# Minibinder design review: a ribonuclease HI family protein

The target is a ribonuclease HI family protein.

Target sequence: MKTTIYTDGACYPNPGIMGVGIVIEQNNKIIKEISKKLNRGTNNTAEYMAVIIALEEAKKMRISSIDLFIDSALVVGQLEYGYKINKPHLKELNDKVSDLRKEFKKVTIVRNERENNERADRLSKKAIFGP

Starting minibinder: QNESKLNRLLKRIAERMAEKYPELGDAEDYEDQLEDIIFNGDSSQLPIAKAFHDVMTEEEKEELLREFKEDYGERGQNALRKFFRRFQ

The two are predicted to dock like this:
Amino acid sequence: MKTTIYTDGACYPNPGIMGVGIVIEQNNKIIKEISKKLNRGTNNTAEYMAVIIALEEAKKMRISSIDLFIDSALVVGQLEYGYKINKPHLKELNDKVSDLRKEFKKVTIVRNERENNERADRLSKKAIFGP
Amino acid sequence: QNESKLNRLLKRIAERMAEKYPELGDAEDYEDQLEDIIFNGDSSQLPIAKAFHDVMTEEEKEELLREFKEDYGERGQNALRKFFRRFQ
């Protein structure tokens, strides 16, 4: 059974209050949604936190293999394309994602186009702004 | 660790933004925003994106292209080219 996870991090203003939106699907059905408000940060931090929270939740759900769709070109580049990580706090978050990935049989990271990430985007904004 | 050439350039641009628009953020705020806008391009941020573009000198734009390629390769440099094309 293949699990697909969509993540979005938002920060309005940037920097400011962070929100994360996560959609977990199995067999083209949504089995979990997360809309979570976090502390003050930046948009890049929110994007990393969305990935971390999604992988932690997938681990709790005992999911072994994931297609992980990320809506941030910088985060995907730093995880998959060898982009340099110039900010120490992003390096810490990047390392955390790498450690979490080791706990799964397979995590395939894919850069998501914004149109395809619409539900996760709404969840991250809902976390910041409310219903 | 030694600060990268890219980070120094981003800070210089952000400081100019903070000088011109102090009520919207400080230099640290603008530095965090600039890379995000370049990579993630959001039409709702177009006014702030134009402001960043307009405070850059032509020399800084050329330097930024070189440093993006150095740190992020061709993919990262292309993201920056796309950002600049919005304001031609």

All structures and outcomes here are model predictions, and none has been tested experimentally.

## Round 1: p.Ser4Tyr and p.Asp36Glu

After p.Ser4Tyr and p.Asp36Glu, the binder is predicted to bind more loosely. In the starting design, Ser4, in a loop, hydrogen-bonds to target Asn86, and Asp36, on helix 2, to target Asn43. The variant cannot be placed reliably on the target. Either larger side chain might disrupt a short polar contact, and neither substitution is kept.

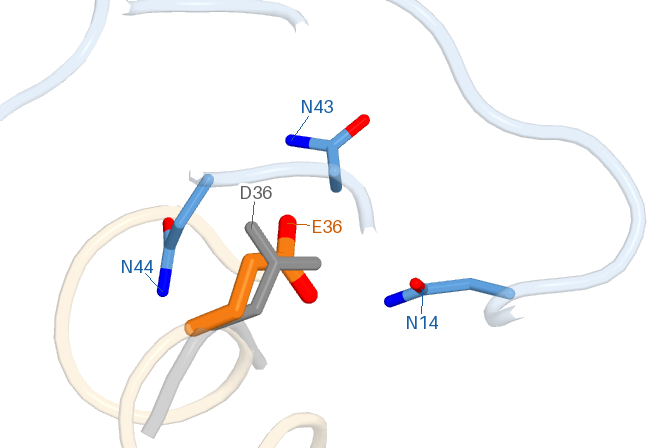
The p.Asp36Glu substitution near target Asn14, Asn43 and Asn44, with the old side chain gray, the new one orange and target residues blue. Throughout, dashed lines are the polar contacts of just the one model drawn; only those that persist from model to model count as bonds in the text.

## Round 2: p.Arg75Pro

The p.Arg75Pro substitution appears to impair predicted binding severely. In the parent sequence, Arg75 on helix 5 lies against target Tyr81 and Tyr83, while the variant has no dependable binding mode. Proline probably forfeits the reach needed to cover those rings and may also distort the helix. Arg75 stays.

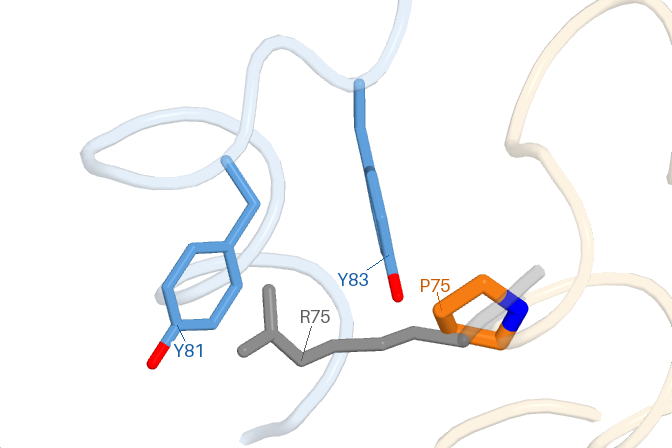
The p.Arg75Pro substitution with target Tyr81 and Tyr83.

## Round 3: p.Asp32Leu and p.Asp36Leu

Put simply, p.Asp32Leu and p.Asp36Leu are predicted to make this binder stick far less tightly. The helix 2 aspartates meet target Thr42 and Asn43, respectively, and no convincing complex emerges without them. Leucine side chains cannot hydrogen-bond, so they plausibly suit this polar patch poorly. Both are dropped.

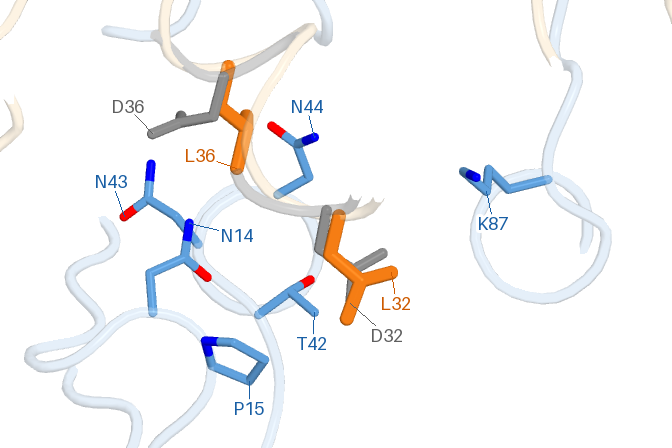
The p.Asp32Leu and p.Asp36Leu variant laid onto the parent's pose, near target Thr42, Asn43 and Asn44.

## Round 4: p.Leu6Phe and p.Phe39Tyr

The p.Leu6Phe and p.Phe39Tyr variant, set against the parent sequence, is a far weaker predicted binder. Leu6 on helix 1 only grazes target Asn86, whereas Phe39 on helix 2 nestles against target Ala73, Leu74 and Tyr83. The variant's placement is uncertain. An added hydroxyl may fit badly in that largely nonpolar patch, though Phe6 could also be responsible. Neither is retained.

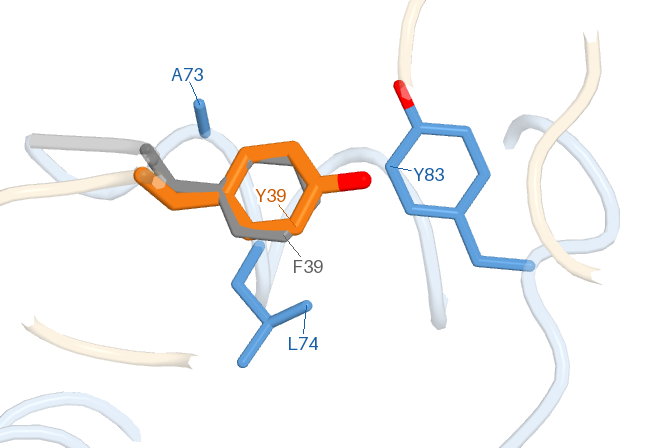
The p.Phe39Tyr substitution with target Ala73, Leu74 and Tyr83.

## Round 5: p.Asp32Glu

After p.Asp32Glu, the binder is predicted to bind more tightly. Asp32 merely rests on target Thr42; Glu32 keeps that contact and hydrogen-bonds to both Thr42 and target His89. The extra methylene seems to bring the carboxylate within reach of these partners. This variant becomes the parent sequence.

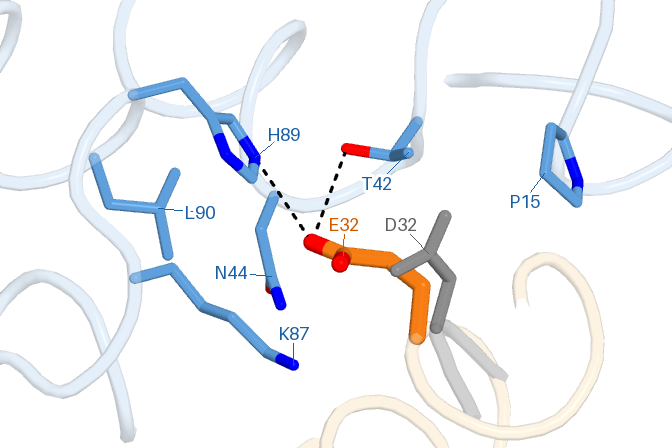
The p.Asp32Glu substitution near target Thr42, Asn44 and His89.

## Round 6: p.Tyr72Leu

The p.Tyr72Leu substitution appears to weaken modelled binding sharply. Tyr72, on binder helix 4, packs against target Tyr83 and hydrogen-bonds to target Asn86. With leucine, the model finds no trustworthy arrangement. A short, branched side chain may fit poorly beside Tyr83, although no contacts are available to confirm this. The substitution is discarded.

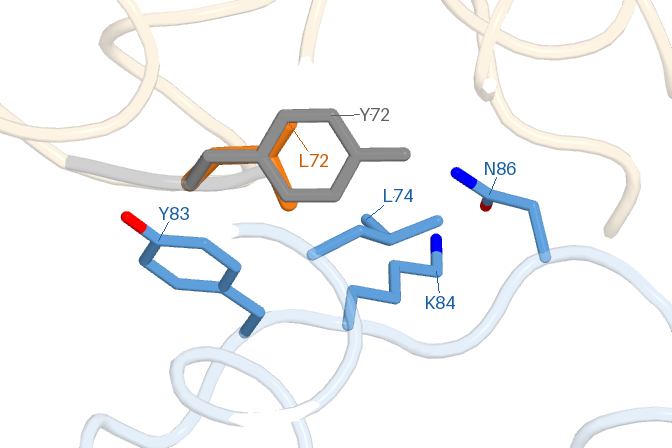
The p.Tyr72Leu substitution near target Tyr83, Lys84 and Asn86.

## Round 7: p.Asp36Ser and p.Asn40Asp

Put simply, p.Asp36Ser and p.Asn40Asp are expected to make this binder stick more tightly. Ser36 preserves the hydrogen bond to target Asn43 with less bulk. Asp40, also on helix 2, keeps asparagine's hydrogen bonds to target Ser72 and the Ala73 backbone. It adds packing on Ala73, a salt bridge to target Arg111 and a bond from its own backbone to target Arg114.

Moving the negative charge one helical turn along may suit this surface, but the contributions cannot be separated. Both substitutions carry forward.

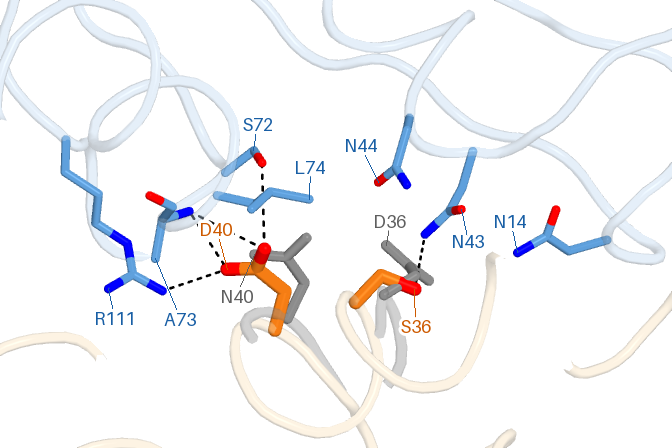
The p.Asp36Ser and p.Asn40Asp substitutions near target Asn43, Ser72, Ala73 and Arg111.

## Round 8: p.Asn7Ser and p.Glu32Asp

The p.Asn7Ser and p.Glu32Asp variant is modelled as a weaker binder than the parent sequence. Asn7 on helix 1 hydrogen-bonds to the backbone of target Asn86, a residue Ser7 hardly reaches. Asp32 gains a salt bridge to target Lys87 but surrenders glutamate's hydrogen bonds to target Thr42, Asn44 and His89. Round 5 suggests that this shortening is costly. Neither is adopted.

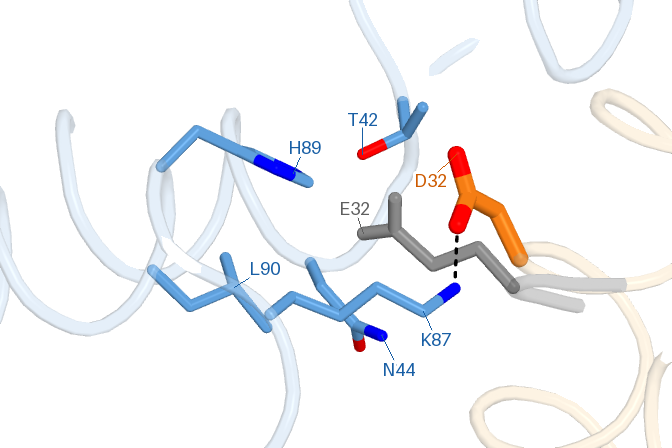
The p.Glu32Asp substitution near target Thr42, Asn44, Lys87 and His89.

## Round 9: p.Asp71Gln and p.Arg75Trp

After p.Asp71Gln and p.Arg75Trp, the binder is expected to bind far more loosely. Asp71 on helix 4 makes a backbone-to-backbone hydrogen bond with target Lys84 and also bonds to target Asn86, while Arg75 covers target Tyr81 and Tyr83. No reliable complex is predicted, so the share of each substitution is unclear. The parent sequence stands.

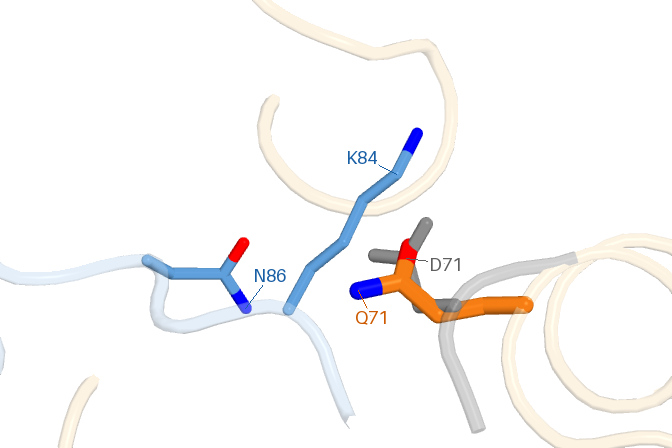
The p.Asp71Gln substitution with target Lys84 and Asn86.

## Round 10: p.Glu32Tyr and p.Arg75Trp

Together, p.Glu32Tyr and p.Arg75Trp appear to impair computed binding greatly. Tyr32 packs on target Thr42, Lys87 and His89 but makes none of glutamate's hydrogen bonds. Trp75 loses target Tyr81 and only brushes Tyr83. Aromatic bulk seems a poor replacement for a flexible, charged side chain at these sites, and both are set aside.

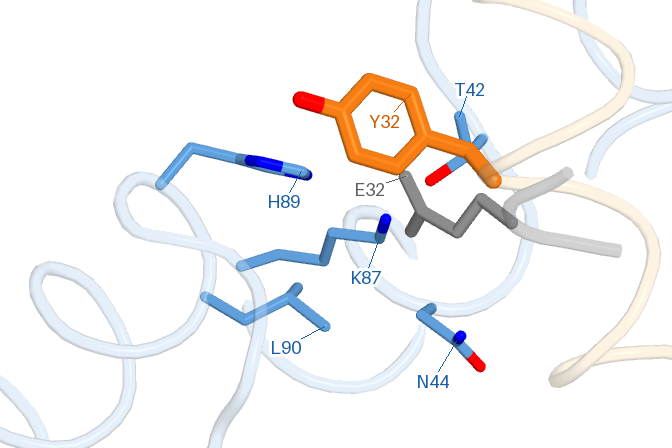
The p.Glu32Tyr substitution near target Thr42, Lys87 and His89.

## Round 11: p.Leu10Glu and p.Tyr72Met

Put simply, p.Leu10Glu and p.Tyr72Met are predicted to make this binder stick more tightly. On helix 1, Leu10 has no lasting target contact, and Glu10 just skims target Lys87. Met72 keeps tyrosine's packing on target Tyr83 but gives up target Lys84 and Asn86.

Elsewhere, binder Asn7 shifts its hydrogen bond from the Asn86 backbone to Lys87, binder Glu31 packs on Lys87, and binder Glu35 meets target Leu74. Binder Gln33 loses its bond to the target Asn14 backbone, and binder Asp40 its salt bridge to target Arg111.

Unbranched methionine may adapt to Tyr83 where leucine cannot, and Glu10 may complement the charge of Lys87, but neither is tested alone. Both enter the parent sequence.

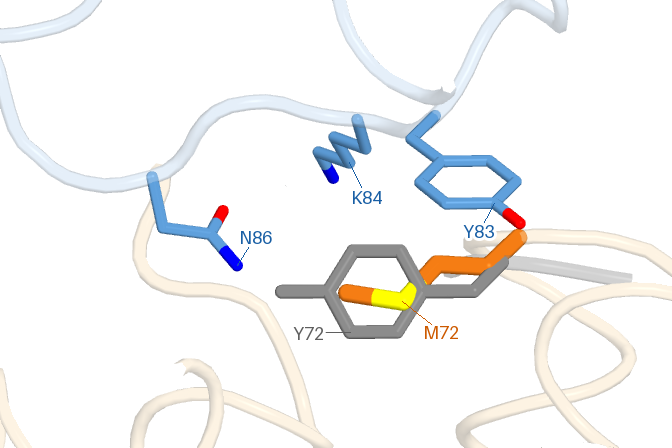
The p.Tyr72Met substitution with target Tyr83, Lys84 and Asn86.

## Round 12: p.Asn7Ser and p.Ile48Asn

The p.Asn7Ser and p.Ile48Asn variant, set against the parent sequence, is a weaker predicted binder. Ser7 loses the hydrogen bond to target Lys87 and most contact with target Asn86, although binder Gln33 regains its bond to the target Asn14 backbone. Position 48, on helix 3, has no persistent target contact in either form, so a polar residue there might act by unsettling the binder's fold. Neither is kept.

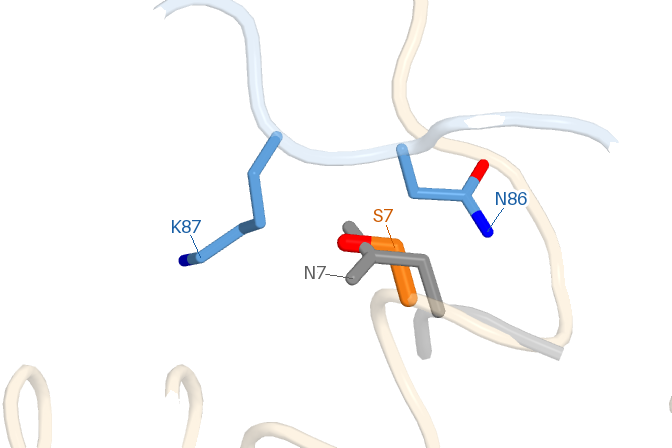
The p.Asn7Ser substitution with target Asn86 and Lys87.

## Round 13: p.Glu32Asp and p.Arg75Gln

After p.Glu32Asp and p.Arg75Gln, the binder is predicted to bind much more loosely. Asp32 trades glutamate's hydrogen bonds to target Thr42, Asn44 and His89 for a bond from its backbone to Asn44, and binder Glu31 loses its salt bridge to target Lys87. Gln75 still lies against target Tyr81 and Tyr83 and adds a hydrogen bond to the latter. The losses on helix 2 may outweigh that gain, or arginine's charge may matter. Both are dropped.

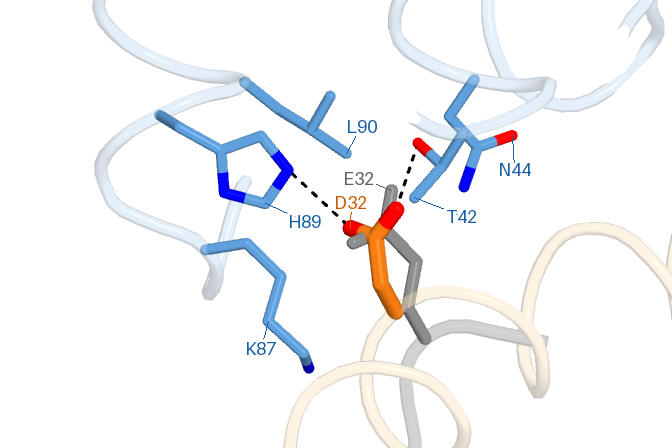
The p.Glu32Asp substitution with target Thr42, Asn44, Lys87 and His89.

## Round 14: p.Asn7Ser and p.Phe87Leu

Together, p.Asn7Ser and p.Phe87Leu appear to have little effect on predicted binding. Ser7 retains packing on target Asn86 without the hydrogen bond to target Lys87. Binder position 87, on helix 5, makes no sustained contact before or after. This suggests that the Asn7 bond is dispensable and that the partner substitutions weigh more in rounds 8 and 12. The parent sequence is unchanged.

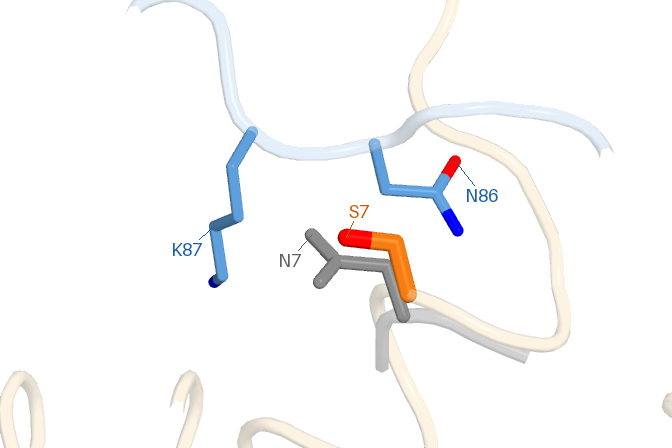
The p.Asn7Ser substitution beside target Asn86 and Lys87.

## Round 15: p.Asp71Phe and p.Arg75Gly

Put simply, p.Asp71Phe and p.Arg75Gly are predicted to make this binder stick far less tightly. Phe71 preserves the packing and backbone bond with target Lys84, but Gly75 leaves target Tyr81 and scarcely contacts Tyr83. Binder Asn7, Glu32 and Glu35 also lose interactions with target Lys87, Asn44 and Leu74, respectively. Removing the side chain at 75 is a plausible cause, though Phe71 may contribute. Neither carries forward.

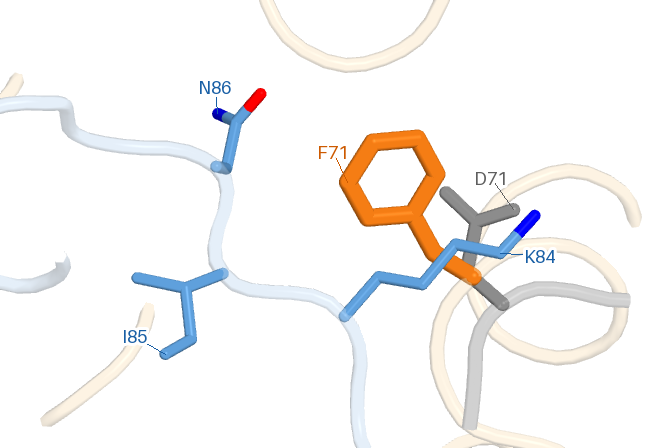
The p.Asp71Phe substitution with target Lys84, Ile85 and Asn86.

## Round 16: p.Glu32Asp and p.Asp40Asn

The p.Glu32Asp and p.Asp40Asn variant is modelled as a far weaker binder than the parent sequence. Asp32 keeps only its packing on target Thr42. Asp40 hydrogen-bonds to target Ser72 and the backbone of Ala73 and Leu74, whereas Asn40 holds no stable contact. Binder Glu31 also loses its salt bridge to target Lys87.

The carboxylate at 40 probably suits the backbone amides exposed where the target helix begins, better than a neutral amide does. Both reversions are discarded.

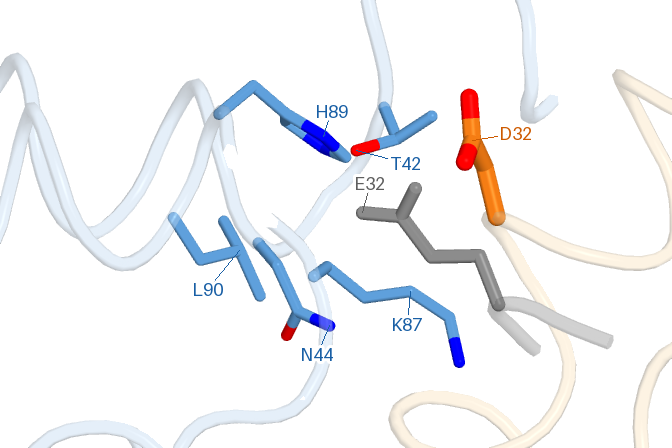
The p.Glu32Asp substitution near target Thr42, Asn44 and His89.

## Round 17: p.Glu32Asp and p.Asp71Ile

After p.Glu32Asp and p.Asp71Ile, the binder is expected to bind far more loosely. In the parent sequence, Glu32 bonds to target Thr42, Asn44 and His89, and Asp71 holds target Lys84. The variant cannot be positioned with confidence. Beta-branched isoleucine might disturb the backbone pairing with Lys84, compounding the shorter reach at 32. Neither is retained.

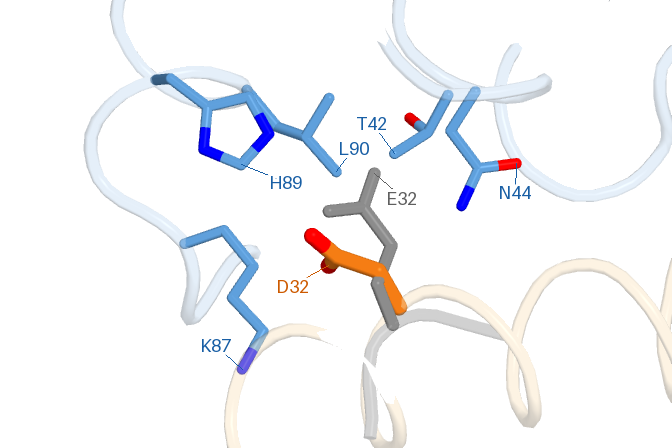
The p.Glu32Asp substitution with target Thr42, Lys87, His89 and Leu90.

## Round 18: p.Leu46Arg

The p.Leu46Arg substitution appears to leave modelled binding about the same. Neither side chain at this helix 3 position engages the target consistently. Binder Asn7 loses its hydrogen bond to target Lys87, again suggesting that this bond matters little. Leu46 stays.

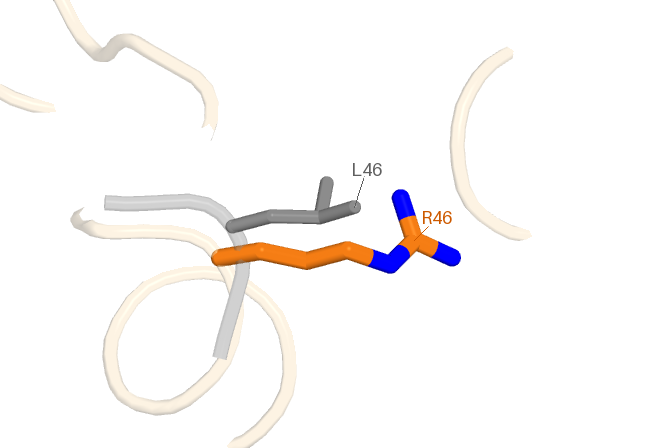
The p.Leu46Arg substitution, with no target residue close enough to draw.

## Round 19: p.Asp29Glu and p.Gln33Met

Put simply, p.Asp29Glu and p.Gln33Met are expected to make this binder stick less tightly. On helix 2, Glu29 keeps the contact with target Pro15 and adds a salt bridge to target Arg40. Met33 packs on target Asn14, Pro15 and Thr42, where Gln33 only grazes Asn14. Binder Glu32 loses its bond to target Asn44 but gains target Thr45 and Leu90. The richer contacts do not explain the outcome, and neither substitution is adopted.

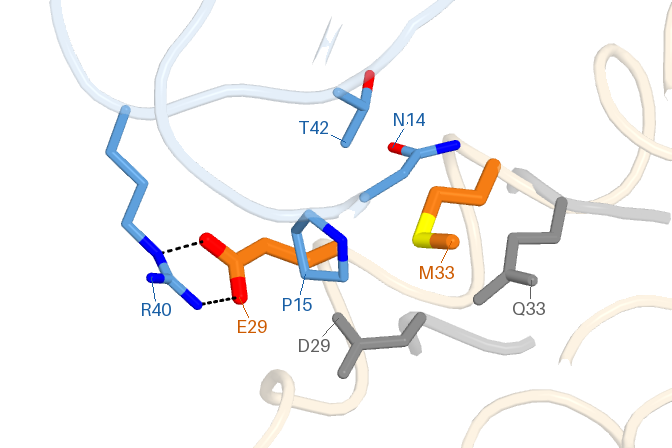
The p.Asp29Glu and p.Gln33Met substitutions with target Asn14, Pro15, Arg40 and Thr42.

## The resulting design

The best design is the round 11 variant, carrying p.Leu10Glu, p.Asp32Glu, p.Asp36Ser, p.Asn40Asp and p.Tyr72Met. It has a confidently modelled interface and is predicted to bind far better than the starting minibinder.

Final sequence: QNESKLNRLEKRIAERMAEKYPELGDAEDYEEQLESIIFDGDSSQLPIAKAFHDVMTEEEKEELLREFKEDMGERGQNALRKFFRRFQ

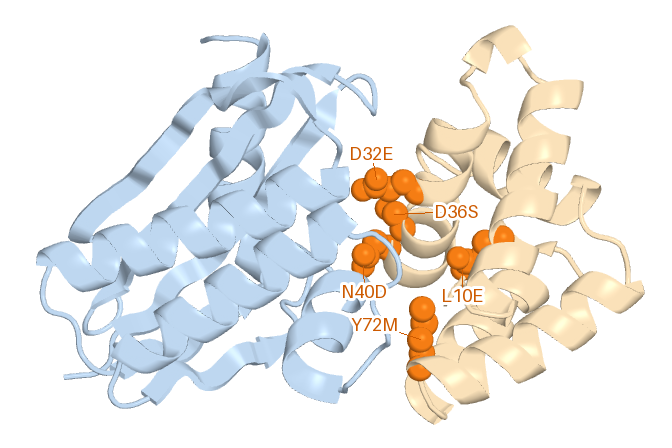
The whole final complex, with the target pale blue, the binder pale orange and side chains that differ from the start as orange spheres.

## What this target wants from a binder

On binder helix 2, the predictions favor glutamate at 32, long enough to hydrogen-bond to target Thr42, Asn44 and His89. This is the only gain traced to a single substitution. They also favor a small polar residue at 36 for target Asn43, paired with aspartate at 40 for target Ser72 and the adjoining backbone. Between these, Phe39 supplies nonpolar packing on target Ala73, Leu74 and Tyr83. Binder Asp29, Glu31 and Glu35 add contacts with target Pro15, Lys87 and Leu74, respectively.

On helices 4 and 5, the favored set is Asp71 against target Lys84, flexible Met72 on target Tyr83 (gained together with Glu10), and long Arg75 across target Tyr81 and Tyr83. Binder positions 7, 46 and 87 look more tolerant.

The predictions most directly discourage aspartate at 32, leucine at 72 and proline at 75. Other replacements at 75, substitutions at 71, tyrosine at 39 and larger or nonpolar residues at 32 and 36 also fare poorly, though only in paired changes. Extra contacts alone do not ensure better predicted binding.